Target, an RNA-binding protein from Cytophagales (possibly a single domain): MLKSFNIEQKFNETNLINSWERVMGLAIAKRTTKIYIKDKKLYVHLSSAPLRHELNMSKNKILVLLAKEFGQPIVNEVILL

Starting binder, a 123-residue nanobody: QVQLVESGGGLAKPGGSLRLSCVATGTTLSDYYAGWYRQAPGKDRELVAEIFTSGSTYYADSVKGRFTISRDDAKNAVYLQMSDLKSEDTAVYYCNIYTMRGDSSPGEPNHYWGQGTRVTVSS

This is the structural model for those sequences.
């Protein structure tokens, strides 16, 4: 079992972008320029301000999908930049 | 089965106008983010415009002020009004819809593409 304190050390950007693509789909993943986890927060840099605005209205749904993807709630917030 | 059918392409002169249409069947288009991409011969497919469920829009810099994306929920359709056409707008235009994977059934795609409609702008 992976412990939450190891999350940042066990995810490289490639693995994280692949998980992000499975959760959100290819179109959103292609608009993602940087992604990482820090302090149980998922930081996502998007190249589209309208998409960022749209996803900000769906953060709770995104968190549920992330918990399912990782098998546990390893992040408690999504920060869209 | 979800299908996207583009129409409205064709030949235009520089400075002219065309209106592209994308009609969806097998799904409710208003549940999706929608957009238009284009691909010129020998080039990568590029995003032209998007319209989100909130009504917010995005336009590539090369088409800002000339193209307008819109949607009509009653017709289950998305449109691209193209004005002041230029030779560099020559491409095959594709309709695309997508949403978050969790908004689709398990195992179902969360994005779809149309077959494309050709736009040729020639002097």
């Amino acid at each position: 079992m992976l412990k939450s304190f190891n999350i940042e050390q066990k995810f490289n950007e490639t693995n994280l972008i692949n998980s992000w693509e499975r959760v959100m789909g290819l179109a959103i993943a292609k608009r993602t320029t940087k992604i990482y986890i820090k302090d149980k927060k998922l930081y996502v840099h998007l190249s589209s301000a309208p998409l960022r605005h749209e996803l900000n209205m769906s953060k709770n749904k995104i968190l549920v999908l992330l918990a399912k993807e990782f098998g546990q709630p390893i992040v408690n917030e999504v920060i869209l930049l | 089965q979800v299908q996207l059918v583009e129409s409205g392409g064709g030949l235009a002169k520089p400075g002219g106008s065309l209106r592209l249409s994308c009609v969806a069947t097998g799904t409710t288009l208003s549940d999706y983010y929608a957009g238009w991409y284009r691909q010129a011969p020998g080039k990568d497919r590029e995003l032209v415009a998007e319209i989100f469920t909130s009504g917010s829009t995005y336009y590539a810099d090369s088409v800002k002020g000339r193209f307008t994306i819109s949607r009509d929920d009653a017709k289950n359709a998305v449109y691209l009004q193209m004005s002041d056409l230029k030779s560099e707008d020559t491409a095959v235009y594709y309709c695309n819809i997508y949403t978050m994977r969790g908004d689709s059934s398990p195992g179902e795609p969360n994005h779809y593409w149309g077959q494309g409609t050709r736009v040729t702008v020639s002097s």

The site was mostly helical, centered on target residues 21–31 and 50–65. The binder's CDR2 gripped target R31, L51 and E54, while CDR3 covered a nonpolar patch around target M24, A27 and I28. Numbering runs sequentially along each chain, and residues not labeled as the target's are the binder's. All structures and binding outcomes here were predicted, not measured.

The first mutant was T53->K/T57->Y/Y98->A. T53 had hydrogen-bonded to target E54, T57 had grazed target P50, and Y98 had rested on target A27 and I28. For predicted binding, these swaps made the binder inferior to the running best, the starting design. No reliable pose emerged. Losing the aromatic ring may have mattered, but no swap was tested separately.

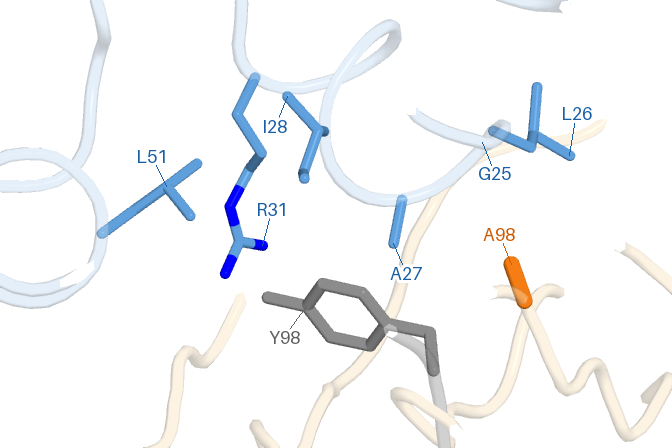
Y98->A near target A27, I28 and R31, with the old side chain gray, the new one orange and target residues blue. Only one of the repeated predictions is pictured each time, with dashes for its possible hydrogen bonds; a bond that most other predictions lack is treated as absent in the text.

Y98->W enlarged the ring lying against target A27 and I28. Its computed classification was affinity-neutral, and it was not kept. W98 retained only the packing against target I28, and T53 lost its hydrogen bond to target E54. A larger aromatic apparently fitted without adding anything.

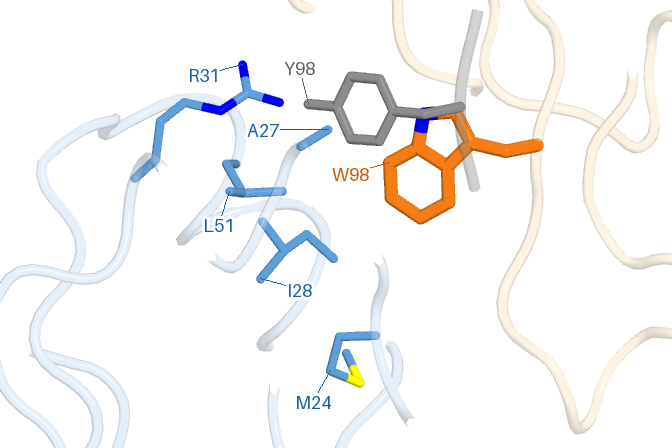
Y98->W near target M24, A27, I28 and R31.

T53->I removed a hydrogen-bonding partner of target E54. Modelled association seemed to hold, and the running best stayed. I53 only brushed that glutamate, so the bond appeared dispensable, perhaps because S54 supplied another.

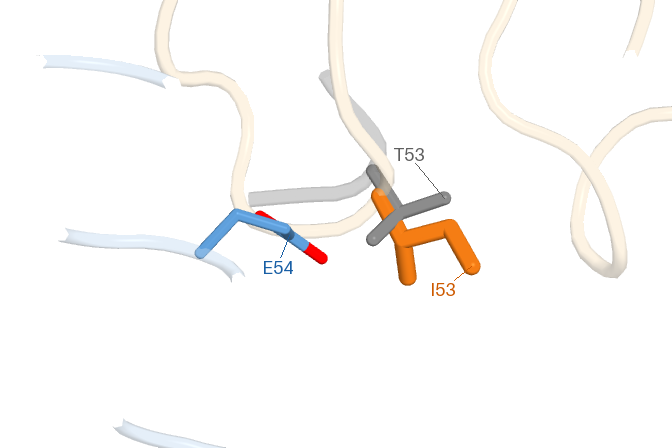
T53->I beside target E54.

F52->Q/Y98->V replaced two rings, the first on target L51 and E54, the second on target A27 and I28. The pair was predicted to disfavor complex formation. The binder could not be placed reliably, plausibly because both loops had lost broad packing surfaces.

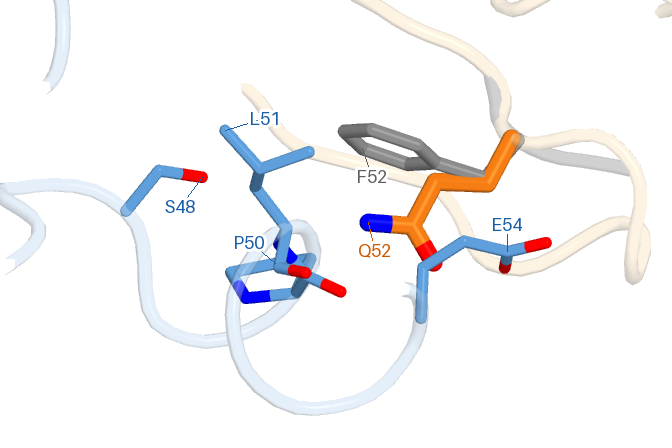
F52->Q, overlaid on the earlier pose, near target P50, L51 and E54.

S54->R/Y98->H changed the serine bonded to target E54 and the tyrosine over target A27 and I28. The resulting binder was expected to be inferior to the running best. Its pose was uncertain. Arginine may have been too bulky, or histidine too polar for the patch.

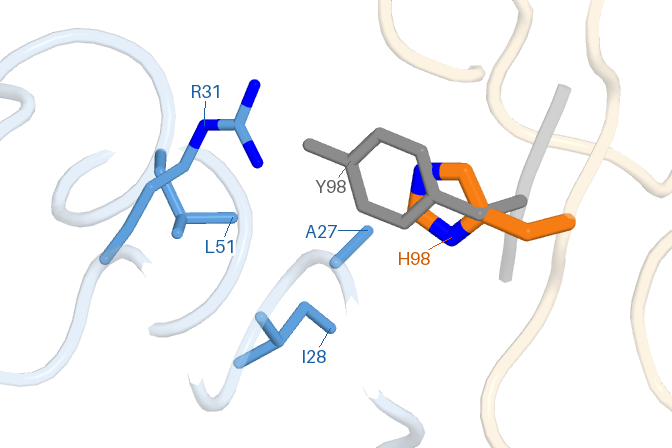
Y98->H near target A27, I28 and R31.

S56->I replaced a serine that scarcely reached target P50 and H53. The mutant was classed as affinity-enhancing in the prediction and became the running best. I56 packed against both residues, suggesting that a branched hydrocarbon covered ring surfaces that serine had left exposed.

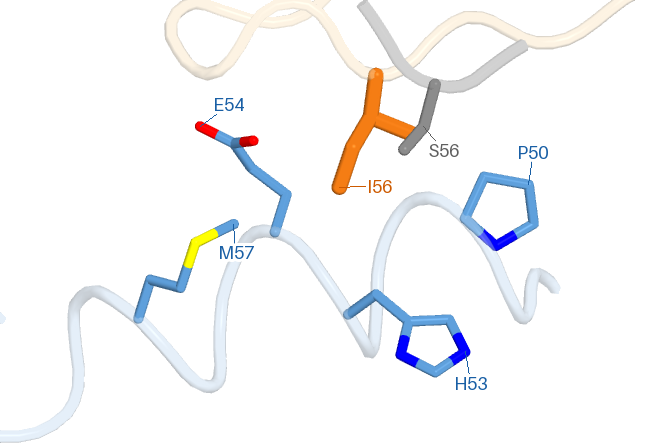
S56->I near target P50 and H53.

R101->A shortened a residue that lay against target V23 and shared a backbone hydrogen bond with it. Predicted association improved, and the swap was carried forward. A101 bonded backbone to backbone with target V23 and M24, G102 did so with target V23, and D103 gained a salt bridge to target K61, although M100 left target I62. The small side chain probably let the loop settle against the target's main chain.

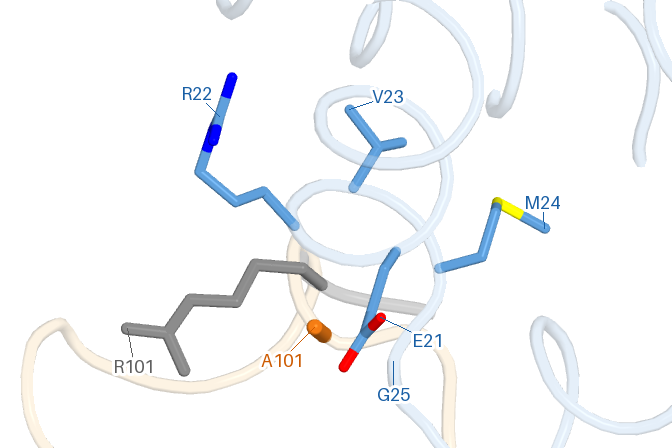
R101->A near target R22, V23 and M24.

Y33->F/D103->L altered the ring on target E54 and the aspartate paired with target K61. These swaps were predicted to favor complex formation, and both were kept. F33 stayed on target E54, while L103 gave up the salt bridge and lay against target K61 and L65. Nonpolar contact may have outweighed an exposed charge pair, though either swap could have been responsible.

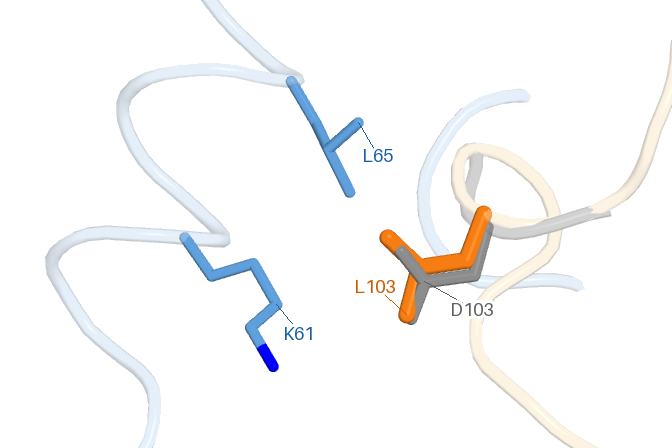
D103->L beside target K61 and L65.

F52->V removed the ring that by now spanned target P50, L51 and E54. In predicted binding, it left the binder far inferior to the running best. No dependable pose remained. Since valine is also hydrophobic, the ring's size and flat shape probably mattered.

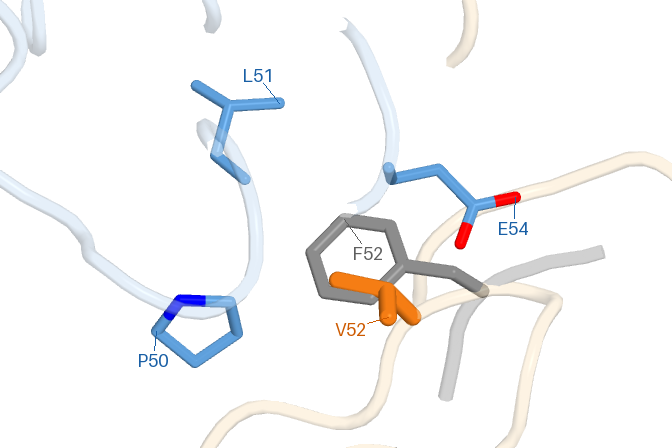
F52->V near target P50, L51 and E54.

M100->H/N110->Y changed a methionine packed against target M24 and I62 and an asparagine skimming target M24 and G25. The computed classification was strongly affinity-reducing. H100 touched target M24 and I28, and Y110 covered target V23 through G25, bonding to the valine's backbone. However, S54 left target M57, and hydrogen bonds from Y98 to target R31 and A101 to target M24 disappeared. The new contacts seemingly displaced better ones.

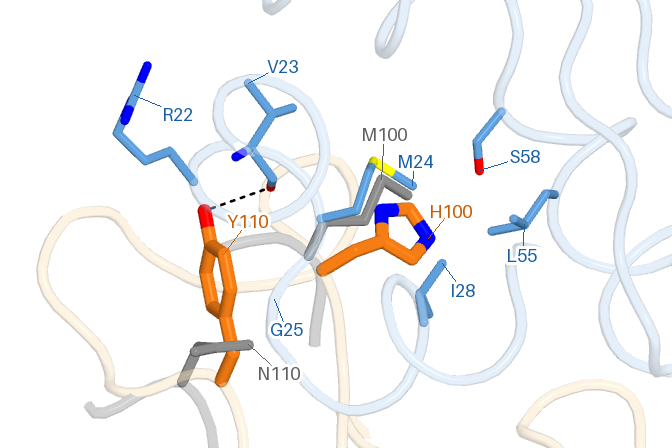
M100->H/N110->Y near target V23, M24, G25 and I28.

S54->K/I56->E put charges where serine had met target E54 and M57 and isoleucine had covered target P50 and H53. Modelled association deteriorated sharply. K54 kept target M57 but lost the hydrogen bond, while E56 kept both neighbors and bonded to target H53. F33 gained target L51, but Y58 lost target P50 and L103 lost target K61. Partly burying charges may have cost more than the new bond repaid.

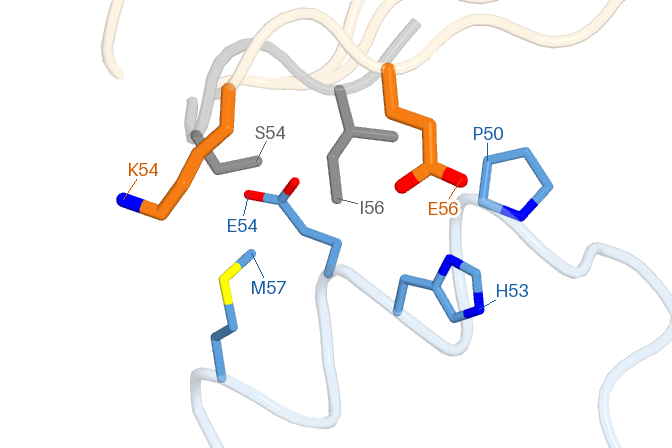
S54->K/I56->E near target P50, H53, E54 and M57.

T99->S trimmed a methyl group from a residue at the fringe of target M24. It was predicted to leave complex formation unaffected and was not adopted. S99 made the same faint contact, so the methyl likely contributed little.

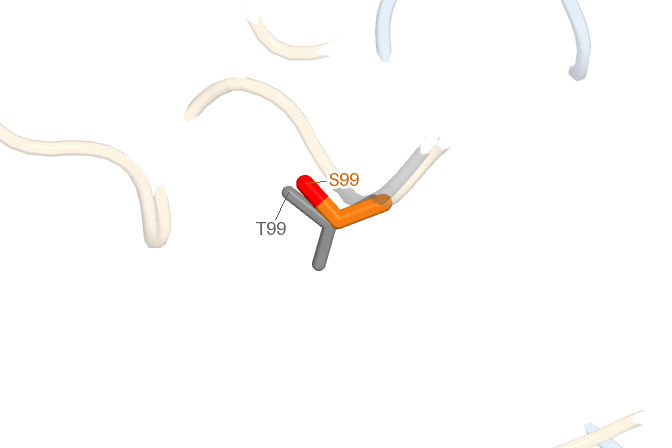
T99->S, with no target residue close enough to draw.

S54->N/I56->Y/Y98->G altered the CDR2 contacts with target P50, H53, E54 and M57, plus the tyrosine that covered target A27 and I28 and bonded to target R31. Expected binding was far inferior to that of the running best. No trustworthy pose was found. Glycine may have left a cavity, or the larger CDR2 residues may have crowded the helix.

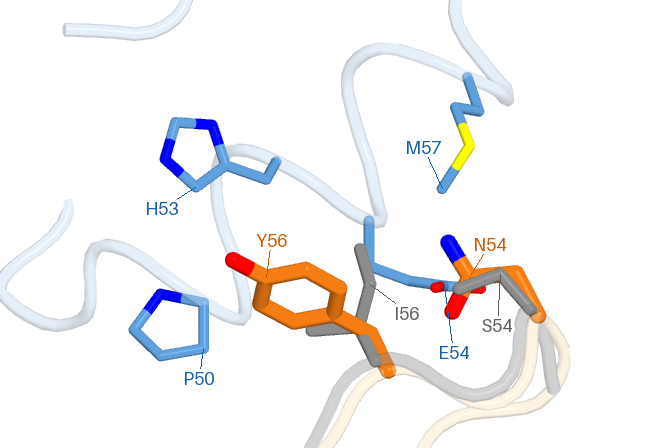
S54->N/I56->Y, overlaid on the earlier pose, near target P50, H53, E54 and M57.

I56->S/A101->R/H111->E restored the original residues facing target P50 and H53 and the target V23–M24 backbone, and replaced a histidine grazing target A27. The mutant was predicted to be strongly affinity-reducing. S56 merely brushed target P50, and R101 lost the backbone bonds, just reaching target K61. E111 met target G25 and bonded to the backbone of target L26 and A27, but T53, S54 and Y98 all lost contacts. Undoing the earlier gains was the likeliest cause.

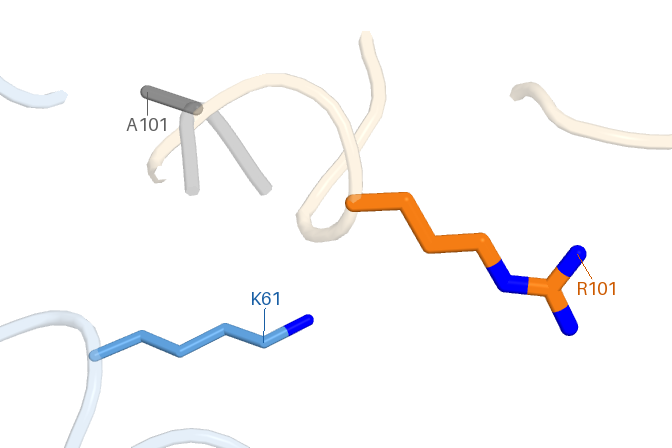
A101->R near target K61, with the old binder overlaid on the new pose.

Y58->L/Y98->T replaced one tyrosine on target P50 and another on target A27, I28 and R31. The swaps were computed to disfavor complex formation heavily. The binder had no well-defined placement, perhaps because the shorter side chains lacked the rings' reach.

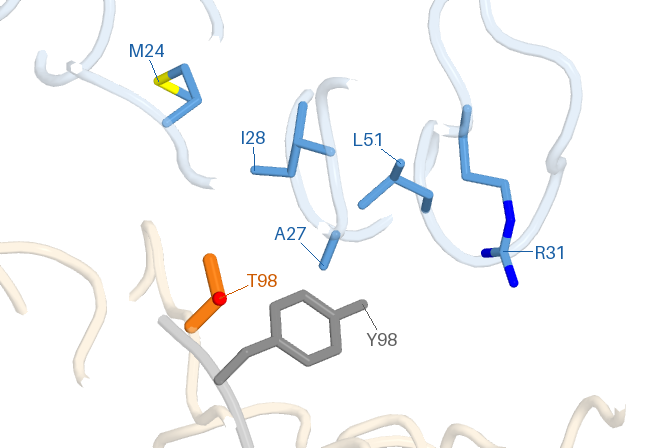
Y98->T near target A27, I28 and R31.

S104->A/S105->P/H111->E changed two serines with no lasting target contact and the histidine at the edge of target A27. For predicted binding, the mutant was superior to the running best and replaced it. A104 and P105 still made no steady contact, and E111 only grazed target A27, so the contacts did not explain the gain. Proline may have stiffened the loop.

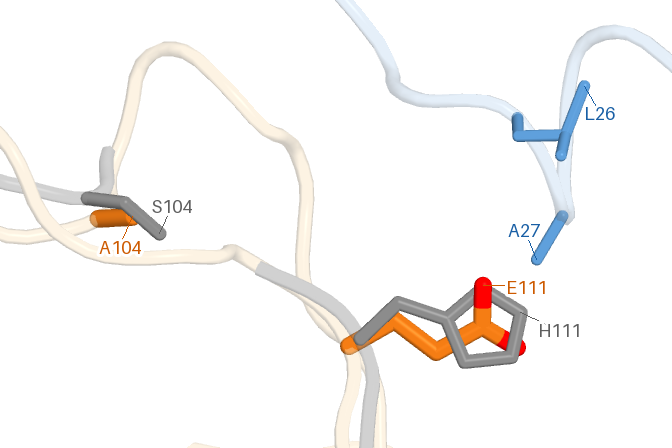
S104->A/H111->E, shown with target L26 and A27.

S54->N/Y98->F/L103->R changed the hydrogen-bonding partners of target E54 and R31, and the leucine on target L65. The predicted classification was strongly affinity-reducing. No reliable complex was obtained. The missing tyrosine hydroxyl, the larger residue at 54 and a charge beside the target leucine were all possible causes.

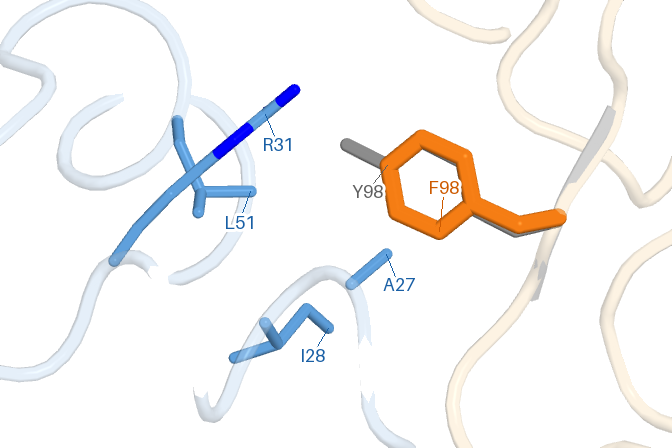
Y98->F, overlaid on the earlier pose, near target A27, I28 and R31.

E50->D/T53->F altered the salt bridge to target R31 and a hydrogen bond to target E54. Computed association deteriorated greatly, and the pose was unresolved. As position 53 had earlier tolerated isoleucine, aspartate's shorter reach was a plausible cause, though phenylalanine's bulk could not be excluded.

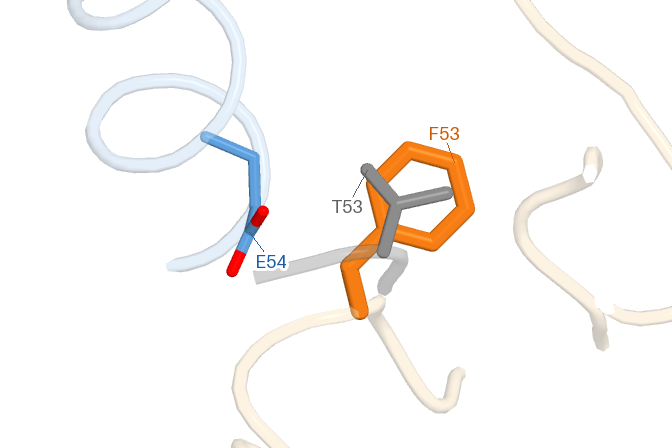
T53->F beside target E54.

A101->V enlarged the residue whose backbone paired with target V23 and M24. It was predicted to disfavor complex formation. V101 packed against target R22 and V23 and kept its bond to the latter, but lost the one to target M24, while L103 left target L65. Like arginine, valine probably hindered the loop's close approach.

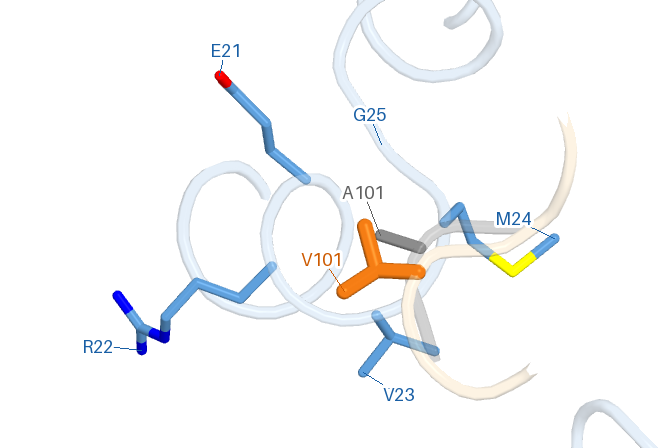
A101->V near target R22, V23 and M24.

The overall best carried Y33->F/S56->I/R101->A/D103->L/S104->A/S105->P/H111->E. It had a confidently modelled interface and was predicted to bind far better than the start.

Final sequence: QVQLVESGGGLAKPGGSLRLSCVATGTTLSDYFAGWYRQAPGKDRELVAEIFTSGITYYADSVKGRFTISRDDAKNAVYLQMSDLKSEDTAVYYCNIYTMAGLAPPGEPNEYWGQGTRVTVSS

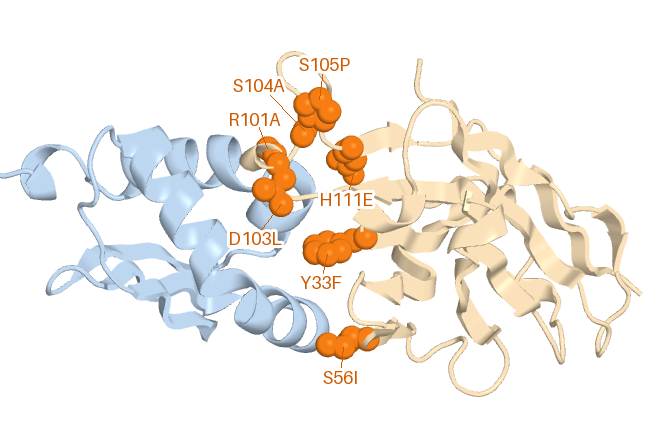
The final complex, with the target pale blue, the binder pale orange and side chains changed from the start as orange spheres.

The predictions favored an aromatic ring at 52 over target P50, L51 and E54, a nonpolar isoleucine at 56 against target P50 and H53, and a small residue at 101 that let CDR3 pair with the backbone of target V23 and M24. Single swaps supported each of these.

Less directly, they favored a large aromatic at 98, where tyrosine and tryptophan performed alike and every other replacement came in a multi-swap mutant that fared worse. The best design also placed nonpolar M100 and L103 against target L65, surrounded target R31 with E50 and the hydroxyls of Y37 and Y98, and offered target E54 the small, polar S54. Positions 53 and 99 showed some tolerance. The predictions argued against shrinking the ring at 52 or adding bulk at 101 and, more tentatively, against shrinking 98, shortening E50 or putting charges at 54 and 56.